The target is an NAD(P)H-dependent oxidoreductase from Verrucomicrobiota, or possibly one domain of it: MATISSAQLLEQLRWRYATKSFDPEKIIPESDWDTLEESLILTPSSYGLQPWKFFVITNSDLKNSLVAASYNQRQVADCSHLLVIAVRTEMTVSDVDRLIETTISTRNADPGSLDGYKKMMIGDIVTGARSEDAVGWAKLQSYIALGNFMTSAALLGIDCCPMEGFVPSLYDEALGLGEKGLTTAVLCPAGYRADGDKYASAEKIRYPREDLIETVS

The starting binder is a nanobody: QVQLVESGGGLVQAGGSLRLSCAASGFYIEGLAVHWYRQAPGKEREWVAAISGDGRSTHYADSVKGRFTISRDNAKNTVYLQMNSLKPEDTAVYYCNVAVGDFEGDYDEYWGQGTQVTVSS

The two are predicted to dock like this:
Amino acid sequence: MATISSAQLLEQLRWRYATKSFDPEKIIPESDWDTLEESLILTPSSYGLQPWKFFVITNSDLKNSLVAASYNQRQVADCSHLLVIAVRTEMTVSDVDRLIETTISTRNADPGSLDGYKKMMIGDIVTGARSEDAVGWAKLQSYIALGNFMTSAALLGIDCCPMEGFVPSLYDEALGLGEKGLTTAVLCPAGYRADGDKYASAEKIRYPREDLIETVS
Amino acid sequence: QVQLVESGGGLVQAGGSLRLSCAASGFYIEGLAVHWYRQAPGKEREWVAAISGDGRSTHYADSVKGRFTISRDNAKNTVYLQMNSLKPEDTAVYYCNVAVGDFEGDYDEYWGQGTQVTVSS
Repeated sequence: MATISSAQLLEQLRWRYATKSFDPEKIIPESDWDTLEESLILTPSSYGLQPWKFFVITNSDLKNSLVAASYNQRQVADCSHLLVIAVRTEMTVSDVDRLIETTISTRNADPGSLDGYKKMMIGDIVTGARSEDAVGWAKLQSYIALGNFMTSAALLGIDCCPMEGFVPSLYDEALGLGEKGLTTAVLCPAGYRADGDKYASAEKIRYPREDLIETVS
Repeated sequence: QVQLVESGGGLVQAGGSLRLSCAASGFYIEGLAVHWYRQAPGKEREWVAAISGDGRSTHYADSVKGRFTISRDNAKNTVYLQMNSLKPEDTAVYYCNVAVGDFEGDYDEYWGQGTQVTVSS
């Protein structure tokens, strides 16, 4: 399989930043956006339970209405696409059954071969310790998708800005998430940086490698 | 228009009380930590009190502990500073402040215009 070079990967990881100003006239091409959506879909999660839903906002009036709910951060309005990552507020036996049924149909598996897996998922996620903070567990999963999306965007030369600076209840209300069993976890406006974005050339602040990475051999 | 507006200042006798308000317009402050600072004439701005974004933690400068109480009402998009047992040394312009951080370690900061508190002896 063809792969990108290490130099290309590092160049794009250095090139990207949490974009502060987007050019509202620059729109991500449909084919590139379709690729970014695939990066979200292909994201792994614990047990494969996929406790998330991704909302893509392109409507300018709706994006502008969300600026106040985002502490006046214009990125949510001026981006090409506003990605809103939502998570399940609880997981149920029905969710586990759906995953098992999908596994059987996709892999042509013997239904009985998954009984132990089903019991493990229910005991951990539905009735066990992780059910005591289901939103927290689902958020951990959704940040894997956020990381995948950001890296994929960088490799396509697309800017994005991960954001925690917003009022979740106002986003939940705007998207009707409460009645869907969802809540907003994190935002990621995507598009292309504006010429006047002063942070585009700012040096990244990172601790030395030896402070962050220790090899245990 | 995006701003923080302080109100509730005025002239009060020593031992009296005032309640300051910090109202945000053009954006919501729910989820943001809010700080009160004050600046007396000829002095540096000093920190007075803070309330966490969820409202569960409050912190005070030693000079005001037990006399001042910070609170928030997210429905009104407002933070309050209840000032009791006021002393002449509390005379200052009082400012509220919020900051919004990003993933790059930078932040945007908002200050109000200030409200004058004068405590007469």

The site combines target helix residues, including A68, L170 and Y199, with loop residues such as A18, K20, Y71 to Q73, P162 to G165, I205 and R206. The nanobody meets it mainly through CDR1 and CDR3. Numbering is sequential along each chain, not by an antibody scheme. All structures and binding effects here, however believable, are computed rather than measured.

## Trial 1: E104L

In CDR3, E104 lies against target Y17 and A18 and hydrogen-bonds to the A18 backbone. What does leucine do here?

Prediction: The variant is far less likely to bind, by the model. No reliable pose emerges, suggesting that glutamate's charged, polar tip matters.

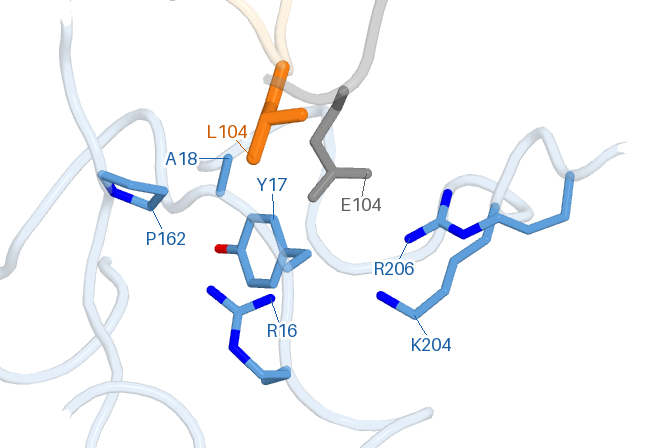
E104L, old side chain gray and new orange, with target residues including Y17, A18 and R206 in blue. Dashes in these pictures mark polar contacts in a single prediction; the text goes by what most predictions agree on, which may be fewer bonds.

## Trial 2: E104T

Can threonine, small and polar, take over from E104 beside target Y17 and A18?

Prediction: Predicted affinity decreases sharply, again without a convincing pose. Polarity alone seems insufficient; threonine lacks glutamate's reach and charge.

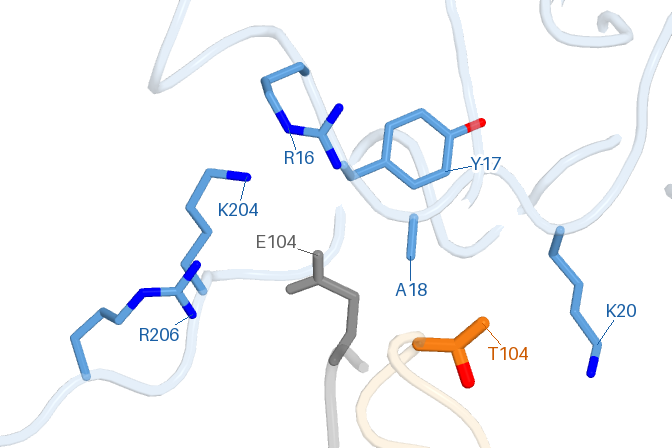
E104T near target Y17, A18, K20 and R206.

## Trial 3: L32A

L32 in CDR1 rests on target Y71. What follows from trimming it to alanine?

Prediction: The edit is predicted to weaken binding. Alanine still touches Y71 and adds a backbone hydrogen bond to it, but probably covers less of the ring.

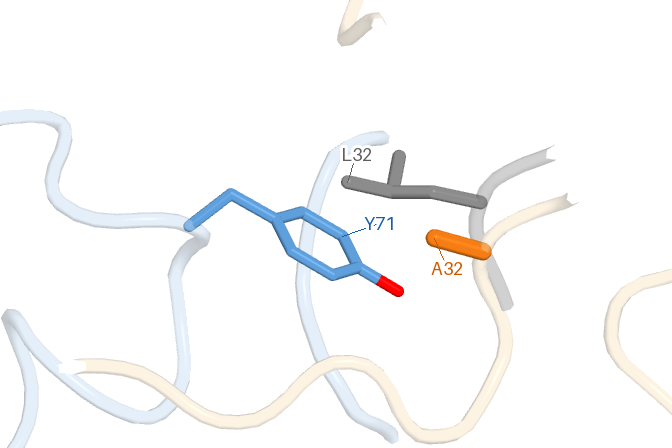
L32A beside target Y71.

## Trial 4: D106G

D106 in CDR3 leans on target Y199. What if glycine removes the side chain?

Prediction: Predicted binding is essentially unchanged, and the edit is not kept. Glycine only grazes target K20 and Y199, and binder E104 loses its hydrogen bond to target A18. Apparently neither that bond nor the aspartate is essential.

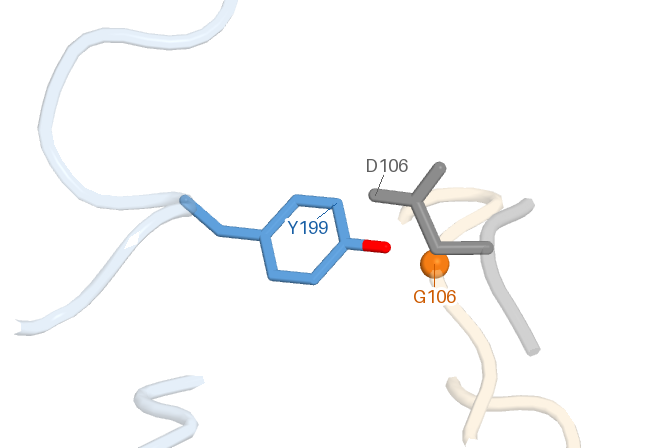
D106G beside target Y199.

## Trial 5: D102Q

D102 in CDR3 forms a salt bridge with target K20. How does neutral glutamine compare?

Prediction: Predicted affinity holds about level, and aspartate stays. Glutamine hydrogen-bonds to target Q73, perhaps offsetting the lost bridge. Binder E104 again loses its bond to target A18.

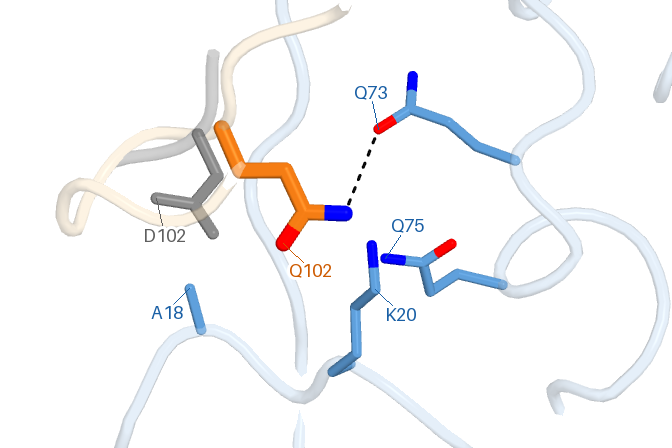
D102Q with target A18, K20, Q73 and Q75.

## Trial 6: F27L

F27 in CDR1 sits against target Y71 and N72. Can leucine stand in?

Prediction: The variant is predicted to bind far more weakly. With no dependable pose, contacts cannot explain why, though a flat ring may be needed.

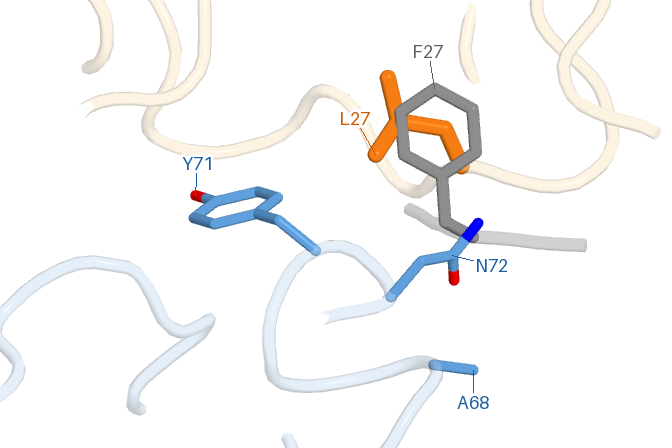
F27L with target A68, Y71 and N72.

## Trial 7: D106F

The working design still has D106 against target Y199. What does phenylalanine do there?

Prediction: Predicted binding is improved, and D106F enters the working design. The ring contacts target Y199 and A202, although binder D102 loses its bridge to target K20. Since aspartate and glycine fare alike, added nonpolar contact is the likely gain.

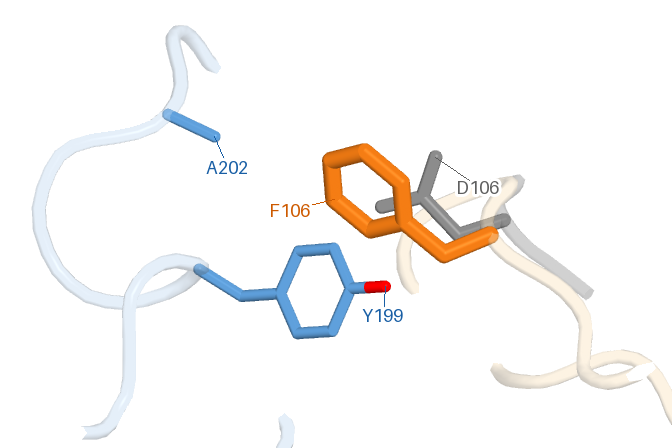
D106F with target Y199 and A202.

## Trial 8: V100I

V100 in CDR3 now touches target Y71 and Q73. What comes of isoleucine's extra carbon?

Prediction: Predicted affinity decreases. Isoleucine keeps only Y71, binder F27 leaves target N72, and binder Y28 loses its backbone hydrogen bond with target A68. The added bulk may nudge CDR1 out of place.

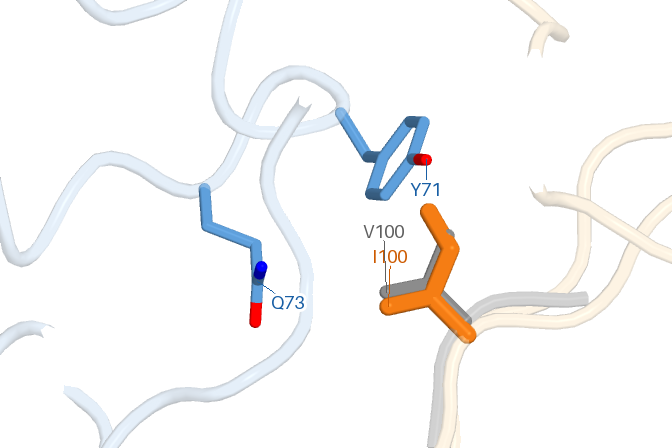
V100I with target Y71 and Q73.

## Trial 9: D108N

D108 in CDR3 makes a salt bridge with target K20. What happens with asparagine, similar in shape but uncharged?

Prediction: This design is less likely to bind, by the model. Asparagine makes no lasting target contact, and binder F27 and V100 slip off target N72 and Q73, respectively. Binder D102 regains its bridge to K20, but apparently cannot replace the charge at 108.

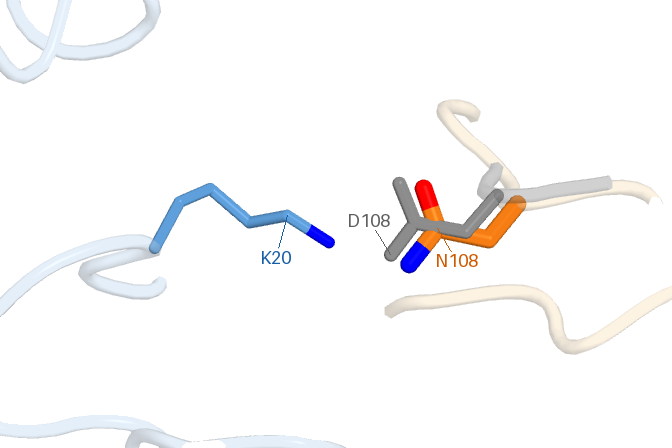
D108N beside target K20.

## Trial 10: F27I

How does branched isoleucine fare in place of F27, against target Y71 and N72?

Prediction: Predicted binding is reduced. Isoleucine touches both residues, and binder D102 recovers its bridge to target K20, so the contacts do not explain the drop. As with leucine, the missing ring may be responsible.

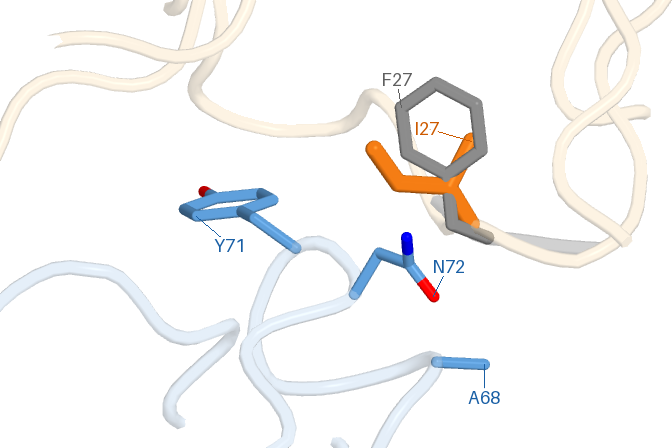
F27I with target A68, Y71 and N72.

## Trial 11: F103V

F103 in CDR3 lies along target P162, M163 and E164. What does the smaller valine change?

Prediction: The edit is predicted to weaken binding. Valine merely brushes target A18 and P162, and is probably too short to fill the space. Binder E104 trades its Y17 contact and A18 hydrogen bond for a salt bridge with target R206, while binder F27 leaves target N72.

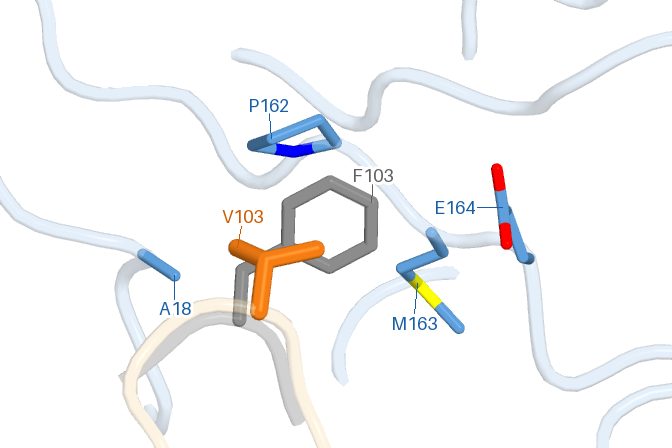
F103V with target A18, P162, M163 and E164.

## Trial 12: E104W

What if tryptophan replaces E104, which touches target Y17 and bonds to the A18 backbone?

Prediction: Predicted affinity decreases steeply. The pose shifts, placing tryptophan against target Y143, L146 and P162 to E164. The binder's backbone gains hydrogen bonds to target N72 and Q73, but binder V2 and F27 lose their contacts. All the replacements tried at 104 remove a negative charge, a plausible shared cause.

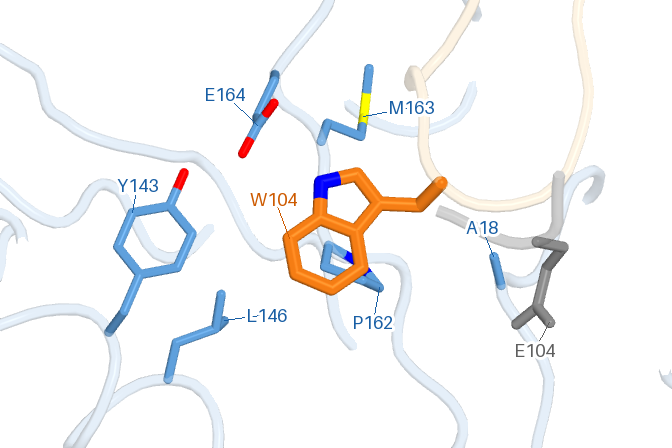
E104W, with the old binder laid onto the new pose, near target Y143, L146 and P162 to E164.

## Trial 13: L32F

L32 contacts target Y71. Does a larger, aromatic side chain suit this spot?

Prediction: The variant is predicted to bind much more weakly and has no reliable pose. Phenylalanine may crowd Y71; taken with alanine, this suggests a space sized for leucine.

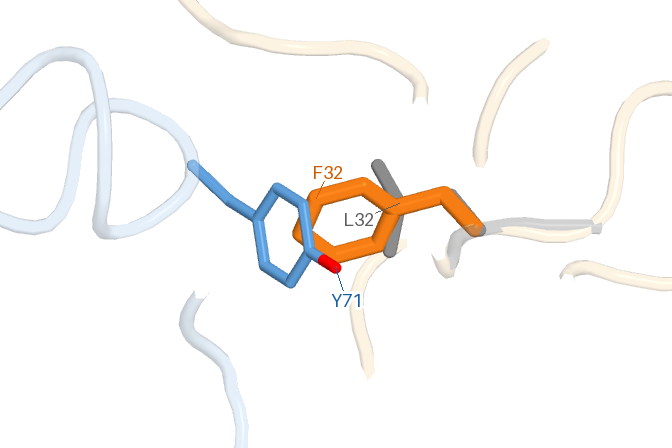
L32F beside target Y71, with the variant laid onto the earlier design's pose.

## Trial 14: R56K

R56 in CDR2 has no persistent contact with the target. Does a switch to lysine matter?

Prediction: Predicted binding is about the same, and arginine stays. Lysine also sits clear of the target, which probably explains the indifference.

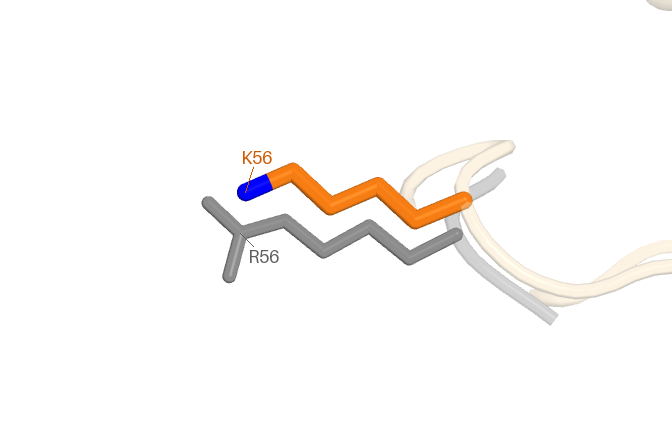
R56K, with no target residue near enough to draw.

## Trial 15: F27Y

F27 rests on target Y71 and N72. What does adding tyrosine's hydroxyl do?

Prediction: Predicted affinity hardly moves, so the working design keeps phenylalanine. Tyrosine holds both contacts and also reaches target A68. Set against leucine and isoleucine, this supports a preference for an aromatic ring.

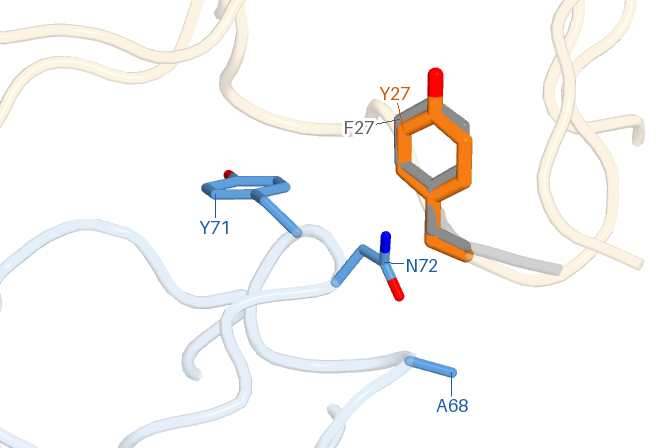
F27Y with target A68, Y71 and N72.

## Trial 16: G105P

G105 in CDR3 makes no sustained target contact. What happens when flexible glycine becomes rigid proline?

Prediction: The design is predicted to bind far more tightly, and G105P is kept. Proline meets target I205, while binder D102 settles against target Q73 and M163, hydrogen-bonding to Q73. Binder F27 leaves target N72, and binder E104 loses its Y17 contact and A18 hydrogen bond. Proline may both add nonpolar contact and hold the loop in a suitable shape.

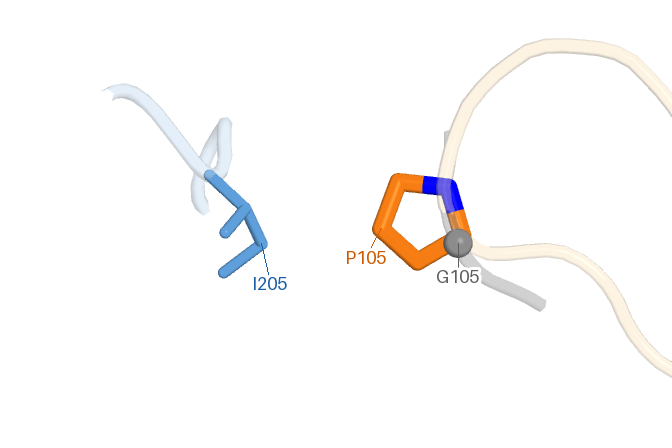
G105P beside target I205.

## The final design

The best design, D106F + G105P, is predicted to bind far more tightly than the start: QVQLVESGGGLVQAGGSLRLSCAASGFYIEGLAVHWYRQAPGKEREWVAAISGDGRSTHYADSVKGRFTISRDNAKNTVYLQMNSLKPEDTAVYYCNVAVGDFEPFYDEYWGQGTQVTVSS

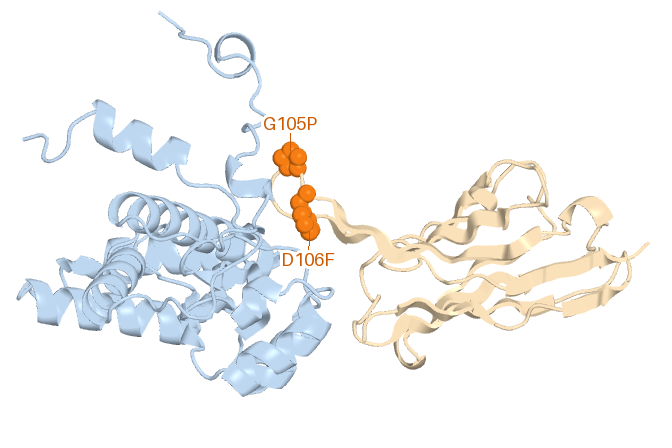
The final complex, target pale blue and binder pale orange, with the side chains of D106F + G105P as orange spheres.

Around target Y71, the predictions favor closely fitted binder side chains: an aromatic ring at 27, leucine at 32 and valine at 100. Backbone hydrogen bonds from binder Y28 and E30 to target A68 and Y71 complete that patch.

In CDR3, they favor phenylalanine at 103 along target P162 to E164, proline at 105 on target I205, and phenylalanine at 106 against target K20 and Y199. Glutamate is preferred at 104, where it ends up bridging to target R206. Aspartate is preferred to asparagine at 108, although its salt bridge is not among the final contacts. Positions 56 and 102 tolerate the swaps tried.

By the model, the changes to avoid are removing the charge at 104 or 108, losing the ring at 27 or 103, resizing 32 and enlarging 100.